# Minibinder replacements against a Mycobacteroides TetR-family regulator

Target, a putative TetR-family transcriptional regulator from Mycobacteroides: MQEALQWCAVLSRGGRCGRSRYIDLVSKRLSRTESQELTRAKLIESATRLYLENGYVATSTDQVAEAAGFSRGALYSNFRSKEDLALAVLDAHTEEQFQEIAAVAADLPPERFTRFETWLTKSMGDRRWALFKSEVALSARANPELRQQLAARDQLARQALSVLLGRVEAESGNPLPAAPETLARAILALAKGIAIEGLVDDEVSPDWIIDLVKKGLPQ

Starting minibinder, 69 residues: MEEFKRKLDDLINKTPSPKYRQIFSTLLGGVTTLEDLKRVAGFFRNYAIFNGLDIAKEADETYQELLKQ

Co-folded model of the target and the binder:
Amino acid sequence: MQEALQWCAVLSRGGRCGRSRYIDLVSKRLSRTESQELTRAKLIESATRLYLENGYVATSTDQVAEAAGFSRGALYSNFRSKEDLALAVLDAHTEEQFQEIAAVAADLPPERFTRFETWLTKSMGDRRWALFKSEVALSARANPELRQQLAARDQLARQALSVLLGRVEAESGNPLPAAPETLARAILALAKGIAIEGLVDDEVSPDWIIDLVKKGLPQ
Amino acid sequence: MEEFKRKLDDLINKTPSPKYRQIFSTLLGGVTTLEDLKRVAGFFRNYAIFNGLDIAKEADETYQELLKQ
Repeated sequence: MQEALQWCAVLSRGGRCGRSRYIDLVSKRLSRTESQELTRAKLIESATRLYLENGYVATSTDQVAEAAGFSRGALYSNFRSKEDLALAVLDAHTEEQFQEIAAVAADLPPERFTRFETWLTKSMGDRRWALFKSEVALSARANPELRQQLAARDQLARQALSVLLGRVEAESGNPLPAAPETLARAILALAKGIAIEGLVDDEVSPDWIIDLVKKGLPQ
Repeated sequence: MEEFKRKLDDLINKTPSPKYRQIFSTLLGGVTTLEDLKRVAGFFRNYAIFNGLDIAKEADETYQELLKQ
């Protein structure tokens, strides 16, 4: 603030306005696209917190906009619907997961196995994401467009995990209990099932399923 | 298979998302077998199609040619 005011004073004196005009010029230096991308990112961040904390169905787009400090209009200029916002939240998380999968796939044994176990434990231990994804999927029962969007994302997730599983199989020289894509499908489905079971059974732990997956991998 | 790796690398570098360029470049750099290359190419192809990228047709053609190997 103080440096901006100093810059405005300089501009006002004919040598270029100080902070006020410079601040205005700097604000205008952000393109319309760059400003909208920043707003979009903040809305996704707000939606992520609220969906994971309070639930997808229970959270309105108005609540997301308010929590992010933006108008309802700003939200709808970035997202056509609650479903579009939900998909953007899912995509941001999926991108992080794919970065981690790629990093694990690029490692060499034994670090690849250790990092895969760590990734699996972390992913299965954070039930909030599995519950969010499940709630969105249930909403898709009456929404063919959302169903198609989720199916495409599920295919990409299976393919990402199958790359990693294929490398584990090739290095071990032992076949996996199923083709990498089939095993990826089973692992992802089971992770969702564990999360849902945990809603009603406090004794549910991902530990036994993590062990089951590990026993299915050559070591 | 080095020719297919170069073709995929070229297409990956034309991908608009910096994060997905890094994801696919990392996966491609670790390829050691033909089956692994087919999985990476298939994953990239479906990503390109899903996102409507300009390179989607080339990604699909490269993948289909690779499957013949």

The site lay mainly on two helical stretches of the target. Phe98, Ala102, Leu156, Ala160 and Val163 formed a nonpolar surface, accompanied by the polar side chains of Glu95, Gln159 and Arg167. Binder helix 2 ran along target Glu95 to Ala102, while helix 3 covered Ala152 to Arg167. Salt bridges joined binder Lys19 to target Glu95 and binder Asp36 to target Arg167.

All structures and binding effects described here were predicted by computation, not measured in a laboratory. Each variant was made from the incumbent, the best design up to that point, and compared with it.

## 1. R39K/G42K

R39K/G42K ranked worse than the starting design. In binder helix 3, Arg39 had rested on target Val163 and Gly42 had grazed Gln159. Both new lysines formed salt bridges with target Glu95 in a different binding pose, so these charge pairs came with a rearranged interface.

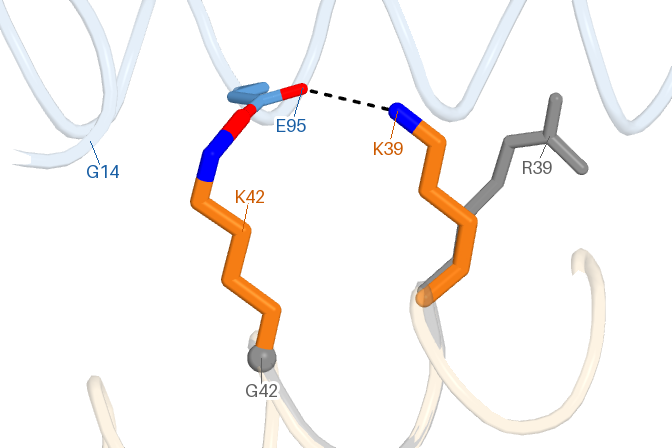
R39K/G42K near target Gly14 and Glu95, with the old binder laid onto the new pose (old side chains gray, new ones orange, target residues blue). These views use one predicted model apiece and draw its polar contacts as dashes; the description keeps to bonds found in a majority of the models.

## 2. R39T/V40F

The R39T/V40F variant was a poorer predicted binder. Binder Arg39 and Val40 had both leaned on target Val163. In the altered pose, Thr39 met target Asp91 and Phe40 had no consistent partner, leaving its larger nonpolar surface unused at the interface.

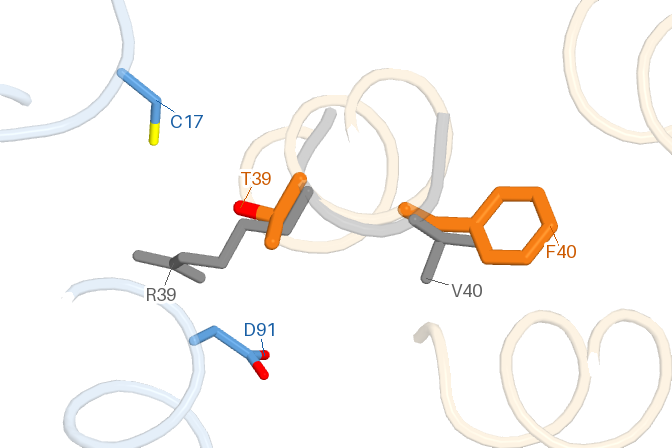
R39T/V40F near target Cys17 and Asp91, with the old binder laid onto the new pose.

## 3. R39N/Y47F

R39N/Y47F was computed to be unfavorable. The binder again sat differently: position 39 gave up target Val163 for a glancing contact with Asp91. Binder Tyr47 had only brushed target Leu156, whereas Phe47, lacking the hydroxyl, lay against Gln159.

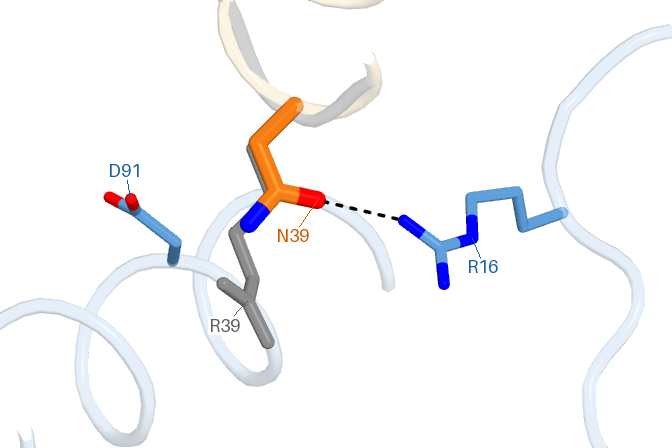
R39N near target Arg16 and Asp91, with the old binder laid onto the new pose.

## 4. A41F/N46D

With A41F/N46D, the design ranked lower. Binder Asn46 had hydrogen-bonded to target Gln159; the negatively charged Asp46 instead paired with target Arg16 and touched Phe98 in a changed pose. Binder position 41 made no stable target contact with either side chain.

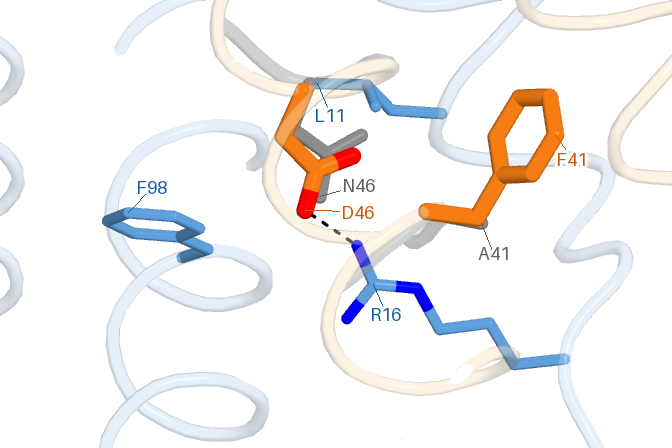
A41F/N46D with target Leu11, Arg16 and Phe98, the old binder laid onto the new pose.

## 5. K19Y/G30E

K19Y/G30E ranked far worse. In binder helix 2, Lys19 had paired with target Glu95, and Gly30 had just reached Arg167. Tyrosine cannot keep that salt bridge, which may have mattered, but the variant could not be placed reliably enough to read its new contacts.

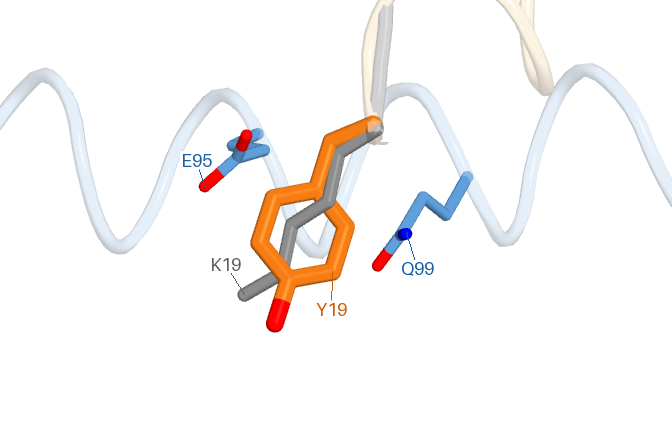
K19Y near target Glu95 and Gln99, with the variant laid onto the earlier pose.

## 6. T26L/F43I

T26L/F43I gave a much poorer predicted binder, with no dependable pose. Binder Thr26 had contacted target Ala102, while Phe43 had spanned both stretches of the site through Phe98, Leu156, Gln159 and Ala160. A branched isoleucine may have fitted that space badly, although its effect was not separated from that of Leu26.

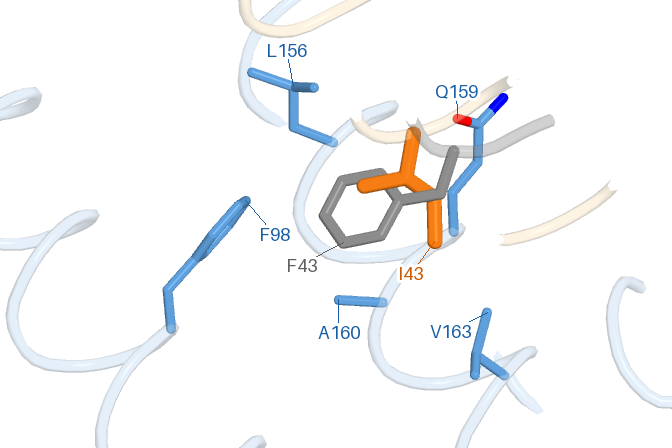
F43I among target Phe98, Leu156, Gln159, Ala160 and Val163.

## 7. S17R/L27Y

S17R/L27Y ranked about the same, and the starting design remained the incumbent. In a binder loop, Arg17 turned a marginal contact with target Glu95 into a salt bridge. Binder Tyr27 kept the leucine's contact with target Ala102 and backbone hydrogen bond to Arg167, reached Ala105 and Val163, and hydrogen-bonded to the Ala160 backbone. The contacts do not explain why these additions brought no gain.

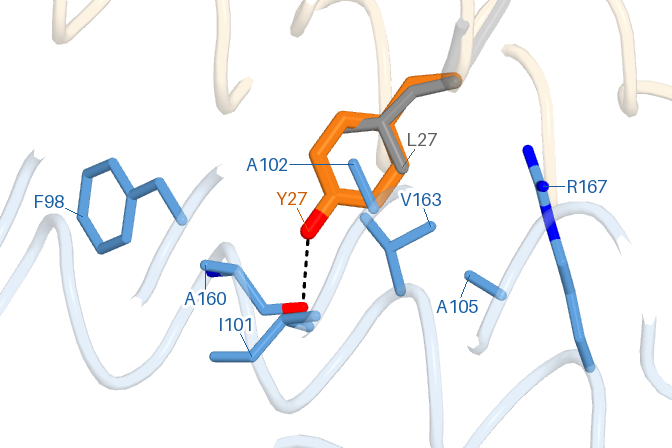
L27Y among target Ala102, Ala105, Ala160, Val163 and Arg167.

## 8. K19L/L27A

The replacements K19L/L27A were computed to be strongly unfavorable, and the binder's placement became uncertain. Leu19 removed the charge facing target Glu95, while Ala27 shortened the side chain that had covered target Ala102. Either loss could have loosened helix 2 from the site.

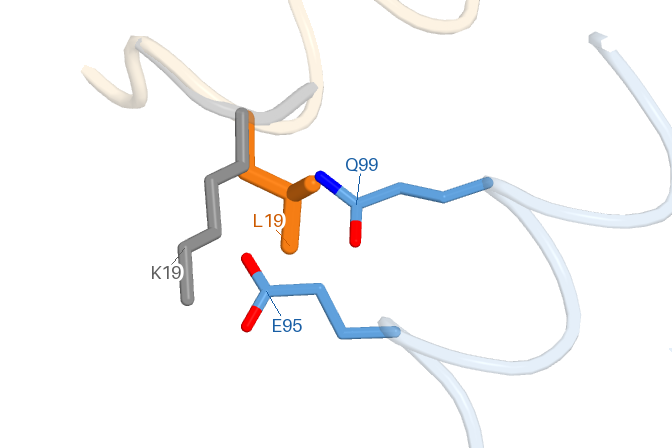
K19L near target Glu95 and Gln99, with the variant laid onto the earlier pose.

## 9. K19Y/L27M

K19Y/L27M ranked far lower, and no reliable complex emerged. Methionine preserved the nonpolar character of binder Leu27, which had faced target Ala102. Suspicion therefore fell on the lost pairing with target Glu95, shared with variants 5 and 8, though binder Lys19 was never replaced alone.

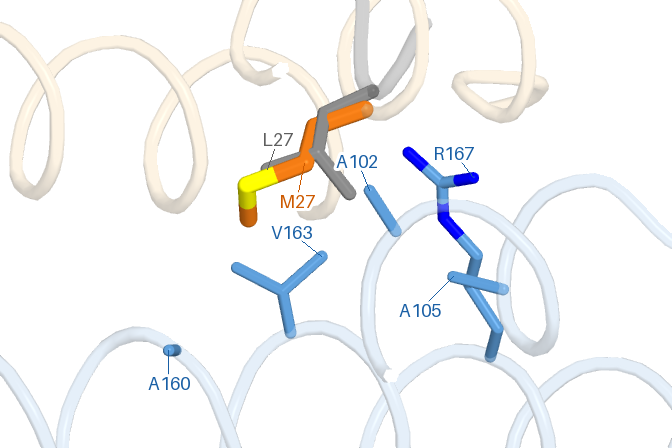
L27M near target Ala102, Val163 and Arg167, with the variant laid onto the earlier pose.

## 10. Y20H/F43R

Y20H/F43R was a far poorer predicted binder, without a trustworthy pose. Binder Tyr20 and Phe43 had both pressed against target Phe98. A smaller, more polar ring at 20 and a charge at 43 probably suited this largely nonpolar patch less well, since burying an unpaired charge is costly.

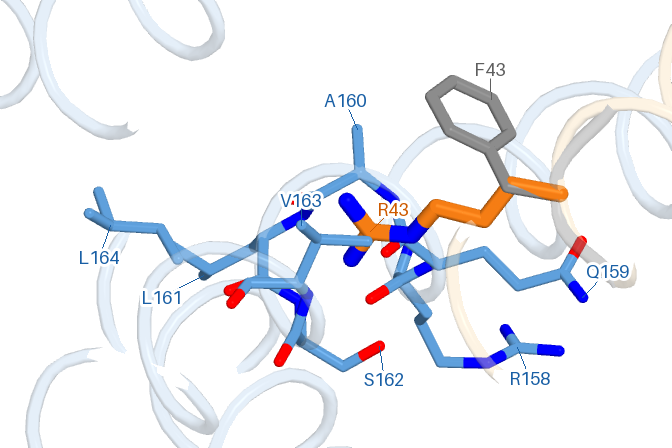
F43R near target Gln159, Ala160 and Val163, with the variant laid onto the earlier pose.

## 11. G42N/F43Y

The G42N/F43Y variant ranked much worse. Both binder positions left target Gln159 as the pose changed. Asn42 hydrogen-bonded to target Glu95, while Tyr43 kept target Phe98 and Leu156, lost Ala160, touched Thr94 and hydrogen-bonded to Asp91. The new polar contacts apparently did not compensate for the rearrangement.

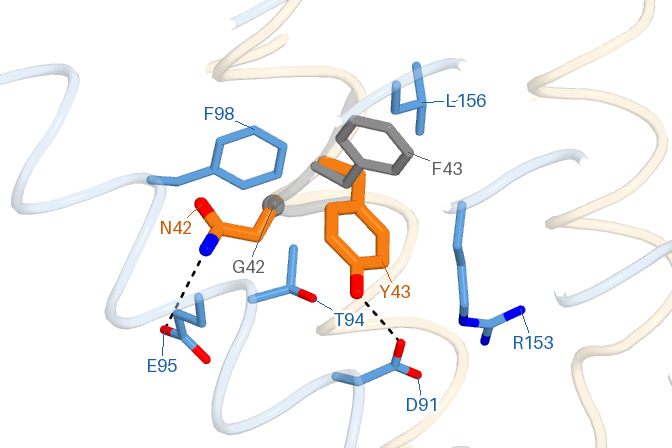
G42N/F43Y near target Asp91, Glu95, Phe98 and Leu156, with the old binder laid onto the new pose.

## 12. L27W/F43W

L27W/F43W ranked lower than the starting design. Binder Trp27 retained the leucine's contacts and spread onto target Ile101, Ala105, Val163, Leu164 and Arg167. Trp43 held target Phe98, Gln159 and Ala160 but lost Leu156. Two bulky rings may have crowded the interface despite covering more of it.

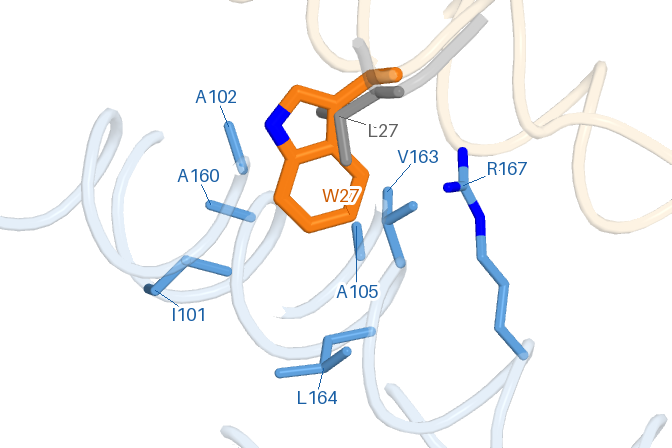
L27W among target Ile101, Ala102, Ala105, Val163, Leu164 and Arg167.

## 13. Y20W/F43T

Y20W/F43T ranked far better and became the incumbent. Like the tyrosine before it, binder Trp20 lay against target Glu95 and Phe98, but it also hydrogen-bonded to Glu95. An indole offers both a broad face and an NH donor, a plausible match for neighboring aromatic and acidic residues. The smaller Thr43 kept target Phe98 and Gln159 while releasing Leu156 and Ala160. It may have made room for the tryptophan, but neither replacement was tested alone.

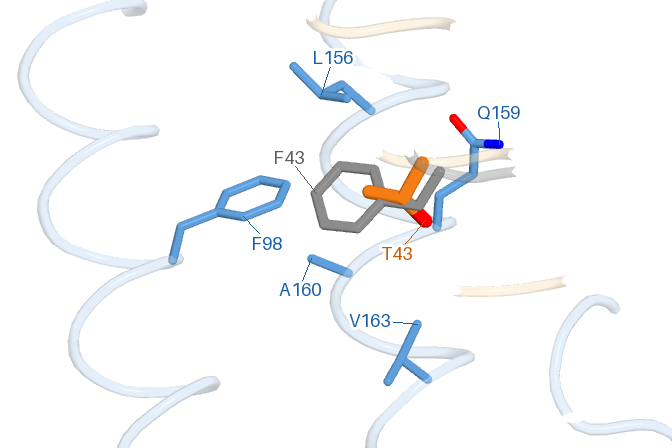
F43T among target Phe98, Leu156, Gln159, Ala160 and Val163.

## 14. K19R/D36T

Against the new incumbent, K19R/D36T was computed to be unfavorable. Binder Arg19 touched target Glu95, as Lys19 did in this incumbent. Thr36 stayed beside target Arg167 but lacked the charge for the aspartate's salt bridge. Elsewhere, the binder lost the hydrogen bonds from Trp20 to target Glu95 and from the Gly42 backbone to target Gln159, along with Thr43's contact with target Phe98.

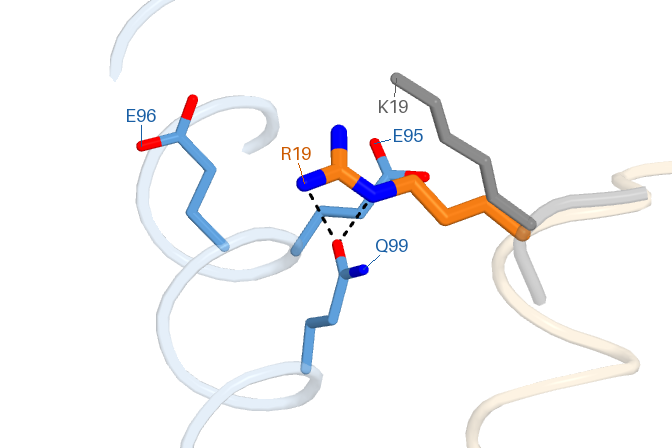
K19R near target Glu95, Glu96 and Gln99.

## 15. T43M/F50H

T43M/F50H was a better predicted binder and was carried forward with Trp20. Binder Met43 kept target Phe98 and Gln159 and regained Ala160, plausibly because a long, flexible nonpolar chain could follow that surface. His50 retained only target Ala152, whereas Phe50 had also touched Asp91 and Arg153. Binder Tyr47 meanwhile settled against target Leu156. The gain could not be assigned to either replacement alone.

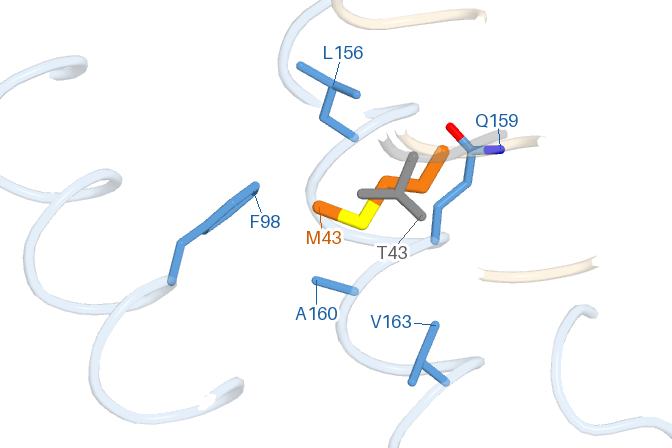
T43M among target Phe98, Leu156, Gln159, Ala160 and Val163.

## 16. V40Y/M43S

V40Y/M43S ranked far lower than the incumbent, and its pose was unresolved. Tyrosine put a large ring where binder Val40 had met target Val163, and serine removed most of the side chain contacting target Phe98, Gln159 and Ala160. Crowding at one position and a gap at the other could account for the result.

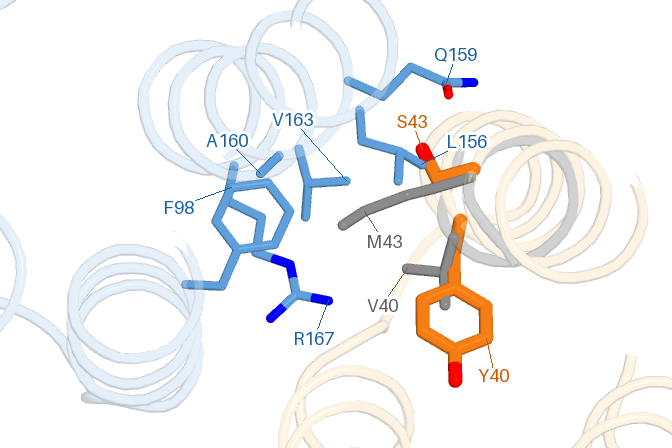
V40Y/M43S near target Phe98, Gln159, Ala160 and Val163, with the variant laid onto the earlier pose.

## 17. R39Y/V40W

R39Y/V40W was computed to be highly unfavorable, with no convincing placement on the target. In the incumbent, binder Arg39 lay across target Ser162, Val163 and Pro180 and formed a salt bridge with Glu181. Tyrosine could not supply that charge, and Trp40 may have been too large for the valine's place against target Val163.

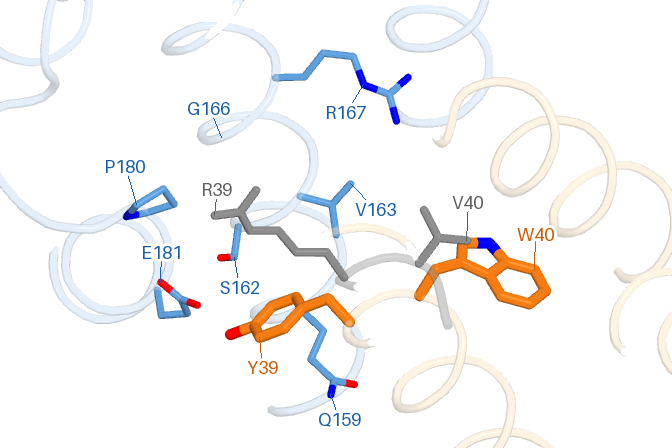
R39Y/V40W near target Ser162, Val163, Pro180 and Glu181.

## The final design

Variant 15 was the best overall. It carried Y20W/F43M/F50H relative to the starting design, ranked far better than that design, and had a confidently predicted interface.

Final sequence: MEEFKRKLDDLINKTPSPKWRQIFSTLLGGVTTLEDLKRVAGMFRNYAIHNGLDIAKEADETYQELLKQ

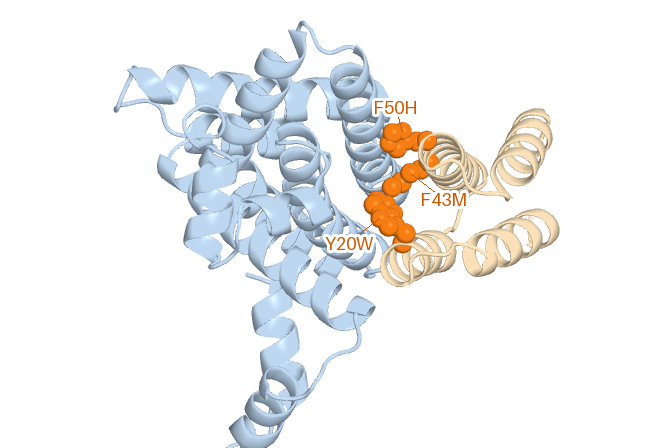
The final complex, with the target pale blue, the binder pale orange and the Y20W/F43M/F50H side chains as orange spheres.

## What the target wants from a binder

The predictions favored a core around target Phe98, with binder tryptophan at 20 and flexible, nonpolar methionine at 43, although each arrived alongside another replacement. Binder Ile23, Thr26, Leu27 and a compact Val40 extended the packing, Tyr47 and His50 covered target Leu156 and Ala152, and Asn46 and the Gly42 backbone hydrogen-bonded to target Gln159. Complementary charges bordered this core: binder Lys19, Asp36 and Arg39 paired with target Glu95, Arg167 and Glu181, respectively.

Within the limits of paired replacements, the predictions argued against neutralizing those charges, placing an aromatic ring at 40, or using isoleucine, arginine, tyrosine, tryptophan or serine at 43. Variants with larger rings at 27 gained contacts without ranking higher, and every variant that adopted a different pose ranked lower. The modelled interface favored a better fit within the existing pose over extra bulk or new polar partners elsewhere on the target.